Designing a minibinder against a glycine cleavage system H protein

A phenylalanine on a beta strand, with aspartates and glutamates all around it, is the most distinctive residue of this site on the glycine cleavage system H protein from Planctomycetota. All the structures here are computer models, and every effect on binding is predicted from them rather than measured.

Target sequence: MNPEDLKYSKTHEWVQVKGKQARIGITAHAISELGDLTFLELSAEEGEVINQGDSFGEVESVKTTSELYSPISGKVIAVNEDLGDMLDELTDDPYETGWMIEVEIATPDEIEELLGNEAYEKHCQD

Starting binder sequence: VLSEEDEEEARRDERRLEYIQYILDRLAAEGDPDYPYLYSRIMNRFYRHLRRRRRRRLRRRAR

In silico complex, binder last:
């Protein structure tokens, strides 16, 4: 996975564009801030239309709970339903094994609003 | 009689519980004063997951 090919939200979700489709997950930085993950629920369902900023799930660690927000609008075409059973693997590989939903992109201009790798790294520094 | 789907789900739930138990065992060893609260919260989330899995199974069988 090449981090320079990803786009990022300020709430620490990544987007990998694959033609007219995209995969979405959370960054290694988000996992570092959460700590030991204990629960993941992906509430989005195949066929569901989601809007930019909509919650598609919830992640929980020992100390905190966080909503997962979609960086882009689209129709959900796949959900990584088994990921909640593989939290150790999500922790180790958030960009490949750790993908959460896949969407058919509804509004391509939203991709241009997202942070590139350099901007995201600066965002994480404060 | 359990289907292959039901058996696979049971194995995944066992894996999830083992991981949760590993986390809980660490918290207990660390002596976290909030351990009873953390245990309850984490196990309640696991029970919610099991209920969701059960509902999915019932819907599959009703089809």
């Amino acid at each position: 996975m090449n981090p320079e090919d990803l786009k990022y939200s300020k709430t620490h979700e990544w987007v990998q564009v694959k033609g007219k489709q995209a995969r979405i997950g959370i960054t290694a930085h988000a996992i570092s801030e959460l700590g030991d993950l204990t629960f993941l629920e992906l509430s989005a369902e195949e066929g569901e239309v989601i809007n930019q900023g909509d919650s598609f799930g919830e992640v929980e660690s020992v100390k905190t709970t966080s909503e997962l927000y979609s960086p882009i609008s689209g129709k959900v075409i796949a959900v990584n339903e088994d990921l909640g059973d593989m939290l150790d693997e999500l922790t180790d590989d958030p960009y490949e094994t750790g993908w959460m939903i896949e969407v058919e992109i509804a509004t391509p201009d939203e991709i241009e609003e997202l942070l590139g790798n350099e901007a995201y790294e600066k965002h994480c520094q404060d | 009689v359990l289907s292959e789907e039901d058996e696979e789900e049971a194995r995944r739930d066992e894996r999830r519980l083992e991981y949760i138990q590993y986390i809980l065992d660490r918290l207990a060893a660390e002596g976290d004063p909030d351990y009873p609260y953390l245990y309850s919260r984490i196990m309640n989330r696991f029970y919610r997951h099991l209920r969701r899995r059960r509902r999915r199974r019932l819907r599959r069988r009703a089809r």

The 63-residue binder meets the target with two helices. Helix 1 runs past target D82 to E89 and D36 to T38, while helix 2 crosses that phenylalanine, F39, and target E41, E60 and V62. Each design makes one replacement in the parent sequence, meaning the best binder so far.

Design 1 is R16I, in helix 1, where the arginine forms a salt bridge with target D85 and a hydrogen bond to the backbone of target G84. The replacement is predicted to diminish binding and is dropped. No reliable pose emerges, so the new contacts are unknown, though an isoleucine side chain can supply neither polar interaction.

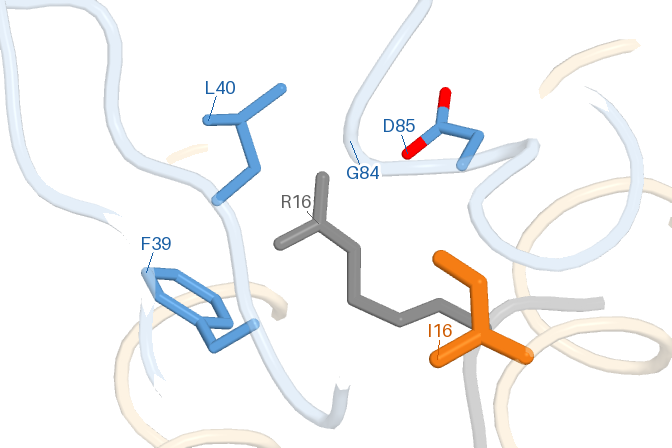
R16I, with the old side chain in gray, the new one in orange, and target F39, L40, G84 and D85 in blue. The close-ups each come from a single predicted structure, whose polar contacts are dashed; a bond that most other predictions lack is treated as absent in the text.

Design 2, R52E, reverses the charge of a helix 2 residue that pairs with target E41. It is predicted to boost binding and becomes the parent sequence. The glutamate has no lasting target contact, binder R45 and R48 each give up a salt bridge, and binder Y19 loses its hydrogen bond to the target L37 backbone. These contacts do not explain the gain.

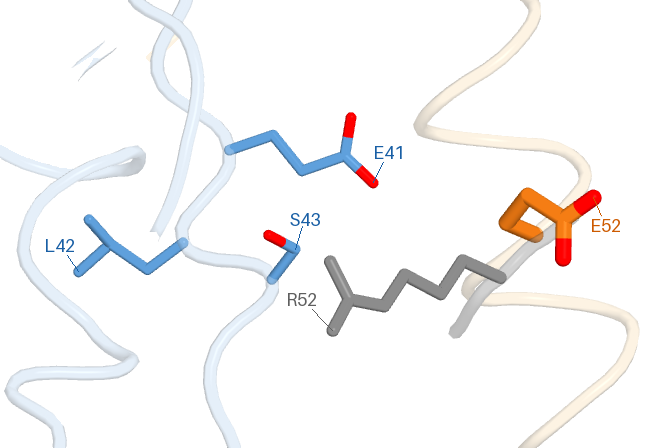
R52E beside target E41, L42 and S43.

In design 3, R61Q changes an arginine near the end of helix 2 that has no regular partner on the target. Predicted binding is essentially unchanged, so the parent sequence stays. The glutamine finds no partner either, as expected outside the interface.

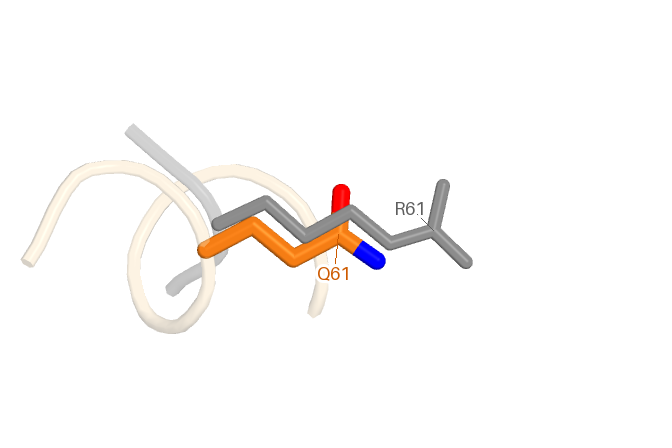
R61Q, with no target residue near enough to draw.

Design 4 tries R16K at the arginine that holds target G84 and D85. Binding is predicted to stay level, and arginine is retained. Lysine lacks the D85 salt bridge but keeps the G84 backbone hydrogen bond and rests against target F39. A long, positive side chain that reaches this backbone may be enough.

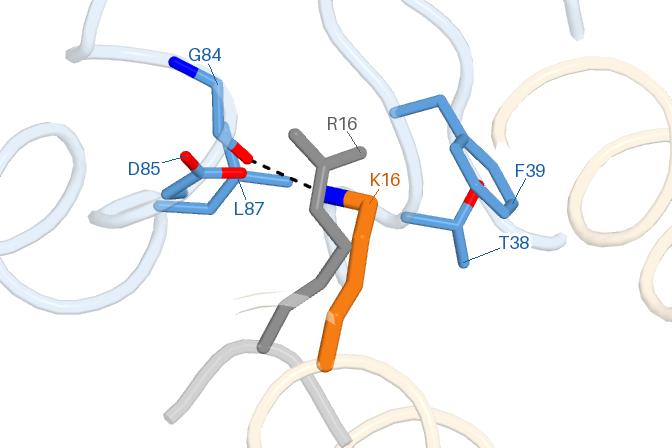
R16K among target T38, F39, G84, D85 and L87.

Design 5 makes the same swap a turn earlier, R12K, where arginine lies against target D82 and D85 and pairs its charge with D82. This is predicted to boost binding, and K12 joins E52 in the parent sequence. Lysine makes the same contacts, leaving the reason unclear.

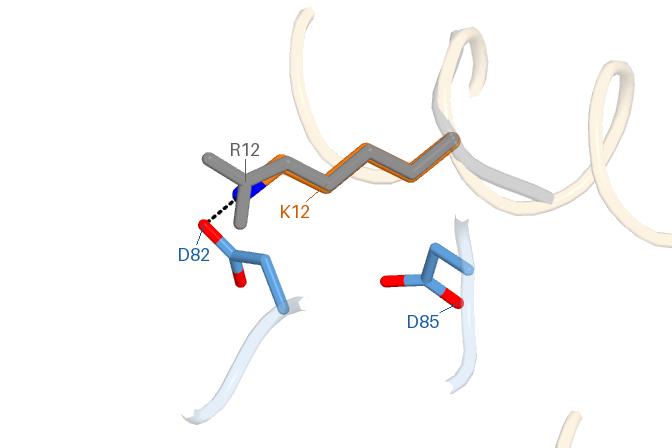
R12K next to target D82 and D85.

Design 6 is H49R, at a helix 2 histidine that only grazes target D85. The replacement is predicted to diminish binding greatly and is discarded. The variant cannot be placed on the target with confidence, so there are no contacts to interpret.

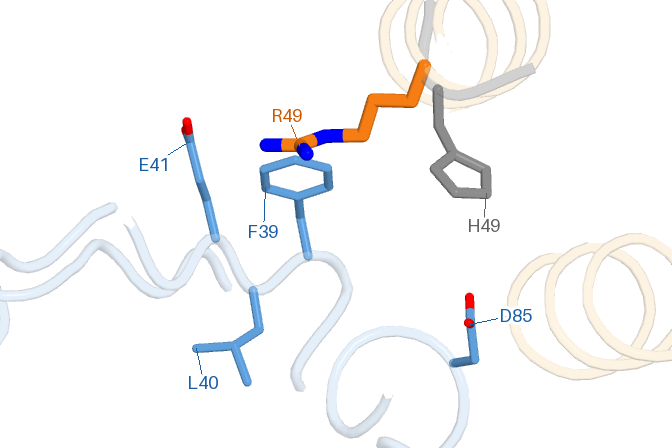
H49R laid onto the earlier design's pose, with target F39, L40, E41 and D85.

In design 7, I20V trims a helix 1 isoleucine that lightly brushes target T38. Isoleucine stays, because the trim is predicted to diminish binding. Valine brushes T38 too, so the contacts offer no clear cause, though its smaller size and lower helix propensity could matter.

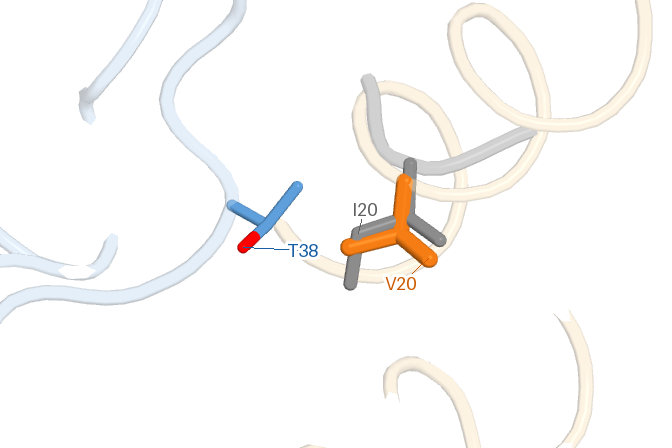
I20V facing target T38.

Design 8, R45A, removes a helix 2 side chain that lies on target F39 and forms a salt bridge with target E60. It is predicted to diminish binding sharply and is not kept. Alanine hardly reaches E60. Binder R48 takes over that salt bridge, which suggests that charge pairing alone cannot replace an arginine that also covers the aromatic ring.

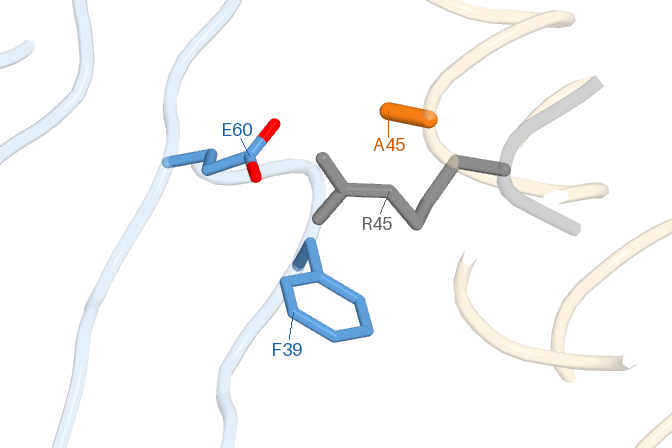
R45A with target F39 and E60.

Design 9 puts a ring, R16F, in place of the arginine bonded to target G84 and D85. The change is predicted to diminish binding, leaving the parent sequence as it is. Phenylalanine leans on target L87, and binder K12 no longer sits snugly against target D82 and D85. The hydrophobic contact probably fails to repay the lost polar bonds.

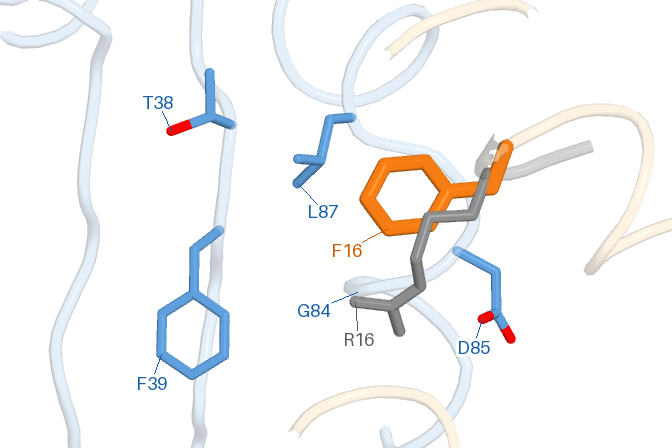
R16F among target T38, F39, G84, D85 and L87.

Design 10 is R53L, at an arginine that reaches from helix 2 to form a salt bridge with target D85. Leucine is predicted to diminish binding by a wide margin and is set aside. It makes no persistent target contact. Since leucine generally suits helices, the missing charge pair is the likelier cause.

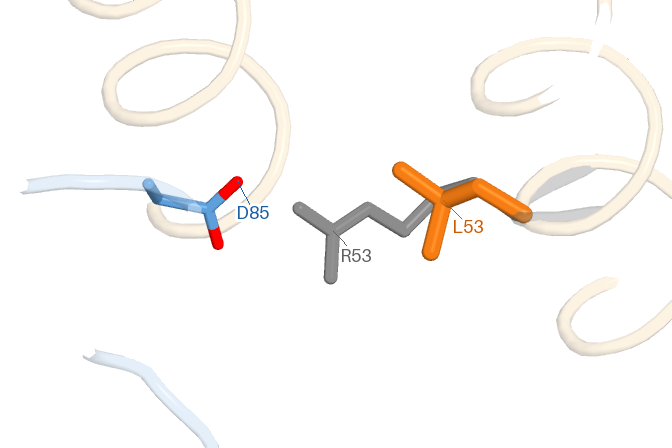
R53L near target D85.

In design 11, R16N puts a short, neutral amide where arginine engages target G84 and D85. This is predicted to diminish binding severely, so R16 remains. Asparagine touches and hydrogen-bonds to D85, but the salt bridge and the G84 backbone bond are gone. Polarity apparently does not substitute for reach and charge.

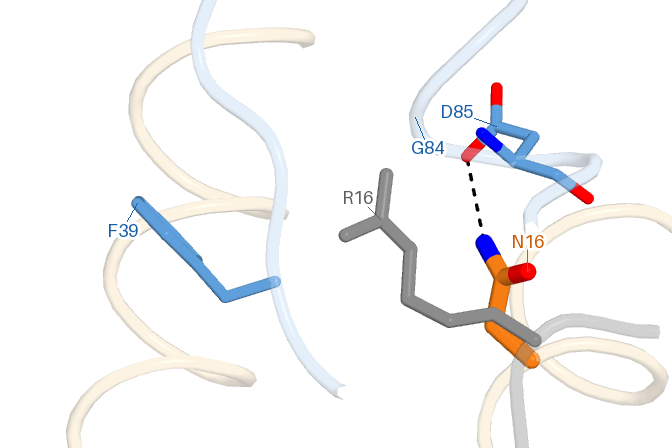
R16N beside target F39, G84 and D85.

Design 12, Y19R, replaces a helix 1 tyrosine that rests on target L87 and D88. The arginine is predicted to boost binding and is carried forward. It keeps the L87 contact, hydrogen-bonds to the target L37 backbone and forms a salt bridge with D88, which binder R15 relinquishes. Arginine seems to suit this mixed surface, offering a hydrocarbon stem to the leucine and a charged tip to nearby oxygens.

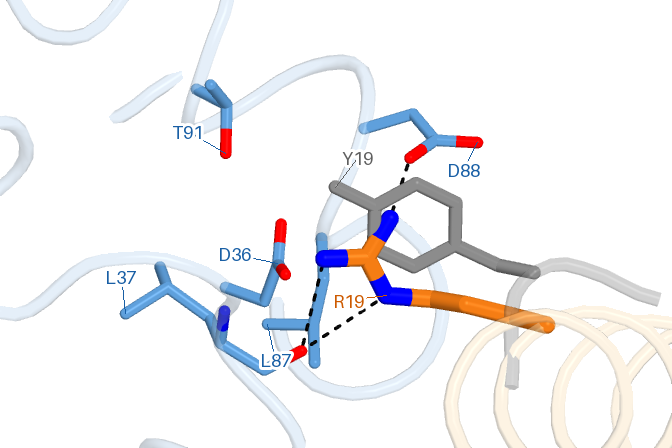
Y19R among target D36, L37, L87, D88 and T91.

Design 13 is R45H, where the arginine now covers target F39 and pairs with target E58 and E60. Histidine is predicted to diminish binding heavily and is rejected. It touches and hydrogen-bonds to E60 but loses the ring contact and the salt bridges. As with alanine, the likely shortfall is in both length and positive charge.

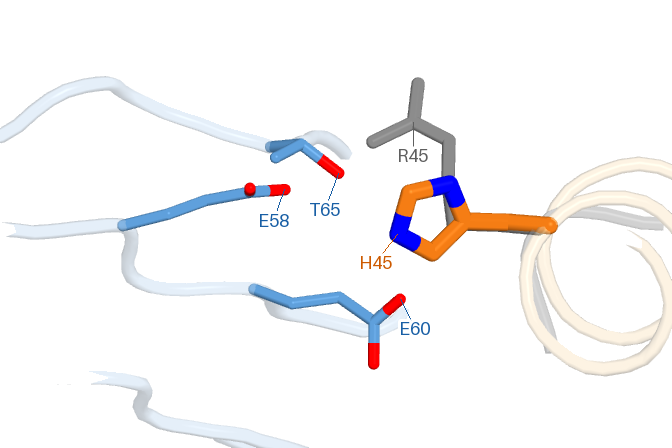
R45H, with the old binder laid onto the new pose, near target E58, E60 and T65.

Design 14 tries H49R in the current parent sequence, whose histidine skims target F39 and D85. Again it is predicted to diminish binding greatly, and H49 stays. The arginine lies on F39 and pairs with target E60, while binder R16 loses its hold on target G84. It may be competing for the partners of binder R45 and shifting the interface.

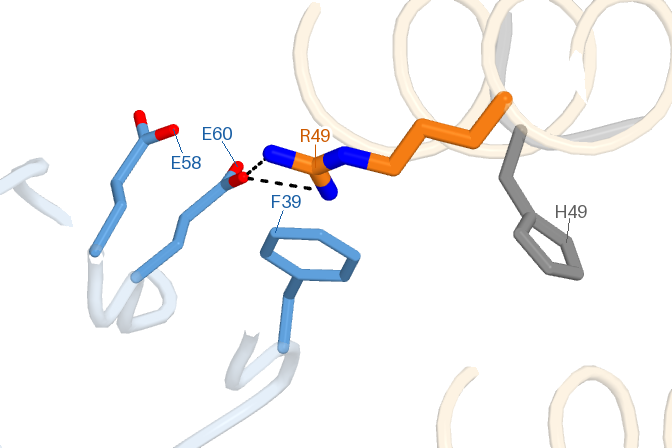
H49R, with the old binder laid onto the new pose, near target F39, E58 and E60.

In design 15, H49Y gives that same lightly engaged position a larger, neutral ring. The replacement is predicted to diminish binding and is left out. Tyrosine settles against target F39, but the salt bridges from binder R45 to target E60 and from binder R53 to target D85 disappear. Extra bulk here seems to cost the neighbors their contacts.

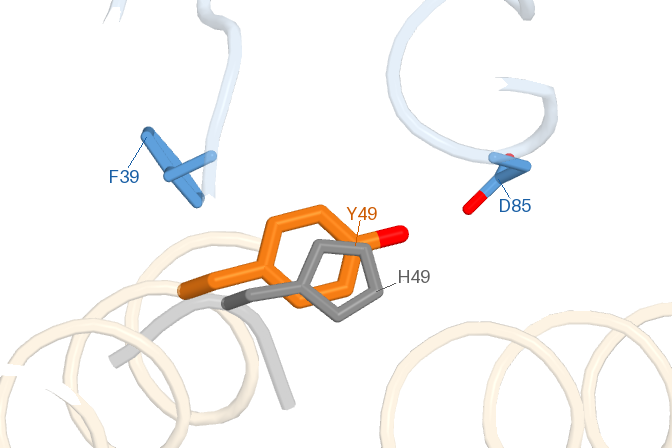
H49Y with target F39 and D85.

Design 16, L38I, alters the branching of a helix 2 leucine that sits against target V62. It is predicted to boost binding and becomes the parent sequence. Isoleucine still meets V62, now joined by binder I42, while binder I23 and R19 settle against target D36 and D88, respectively. A closer overall fit is a plausible reason.

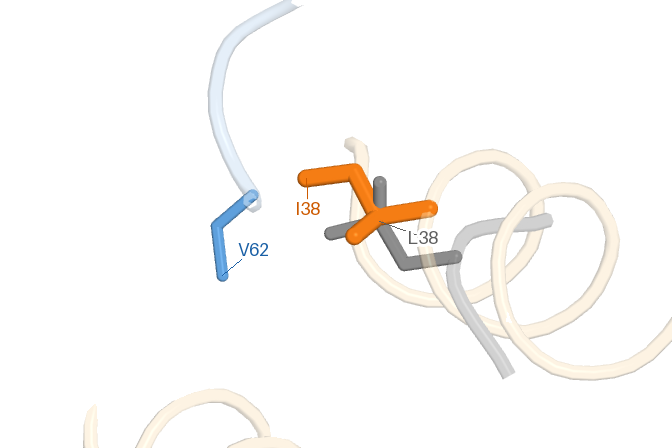
L38I against target V62.

Design 17 applies R16N to this parent sequence, where the arginine still bonds to target G84 and D85. Asparagine is predicted to diminish binding and is not adopted. It offers only a hydrogen bond to D85, again suggesting that reaching the G84 backbone matters.

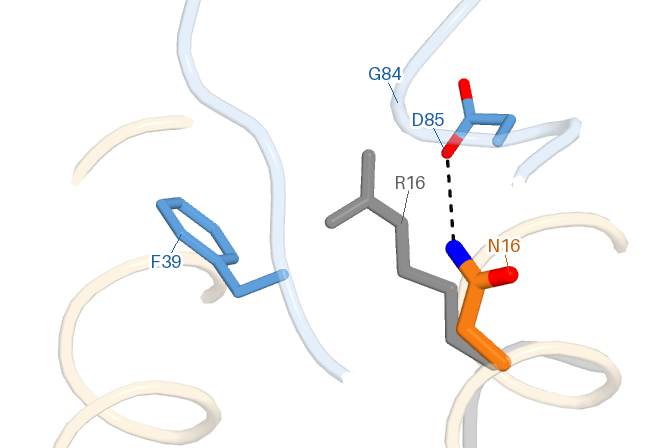
R16N near target F39, G84 and D85.

Design 18 is H49R, with the histidine now making only faint contact with target F39. The swap is predicted to diminish binding steeply, so the parent sequence stands. Arginine covers F39 and pairs with target E58 and E60, but binder R16 again loses its hydrogen bond to target G84. Attractive local contacts appear to come at the expense of the fit elsewhere.

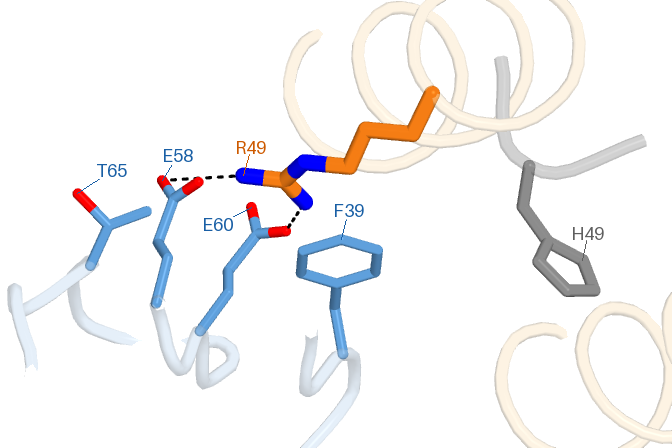
H49R among target F39, E58, E60 and T65.

In design 19, E52R restores the original arginine where the glutamate now sits close to the like-charged target E41. Predicted binding is about the same, and E52 is kept. The salt bridge with E41 returns without evident benefit. The earlier advantage of glutamate may therefore depend on the rest of the sequence.

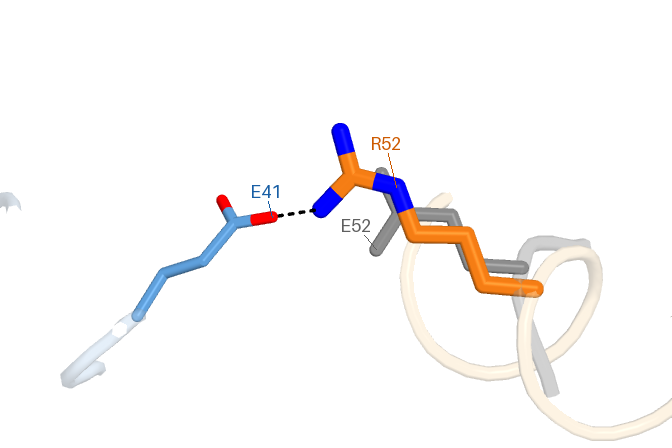
E52R next to target E41.

The best overall is design 16, carrying R12K+Y19R+L38I+R52E. Together these replacements are predicted to boost binding greatly over the start, and the interface is modelled with confidence.

Final binder sequence: VLSEEDEEEARKDERRLERIQYILDRLAAEGDPDYPYIYSRIMNRFYRHLRERRRRRLRRRAR

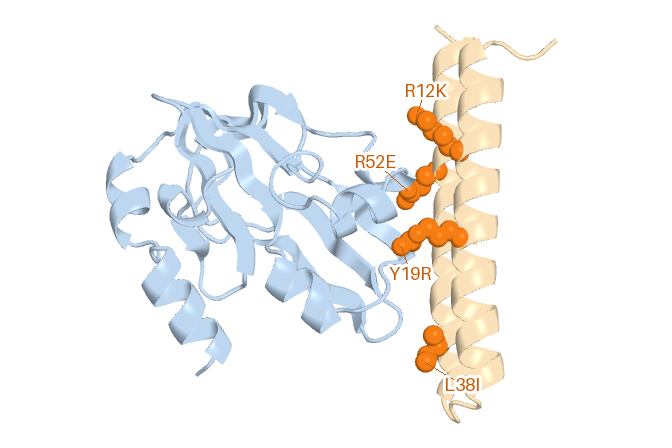
The whole final complex, with the target in pale blue, the binder in pale orange and the side chains that differ from the start as orange spheres.

For this acidic site, the predictions favor long, positive side chains at particular binder positions. On helix 1, they favor arginine or lysine at 16 to reach the target G84 backbone, arginine at 19 to span target L37, L87 and D88, and lysine at 12 beside target D82. On helix 2, they favor arginine at 45 over target F39 and E60, and at 53 for target D85. Binder R26 and R41 also pair with target D36 and E60 in the model, though neither is tested by replacement. Among the hydrophobic positions, isoleucine is preferred to leucine at 38, against target V62, and to valine at 20, near target T38.

The predictions disfavor neutral replacements at binder positions 16, 45 and 53, and enlarging H49 to arginine or tyrosine. They also give no reason to pair every target acid with a positive charge: position 52 does at least as well with glutamate, and the salt bridges gained at 49 come with much weaker predicted binding.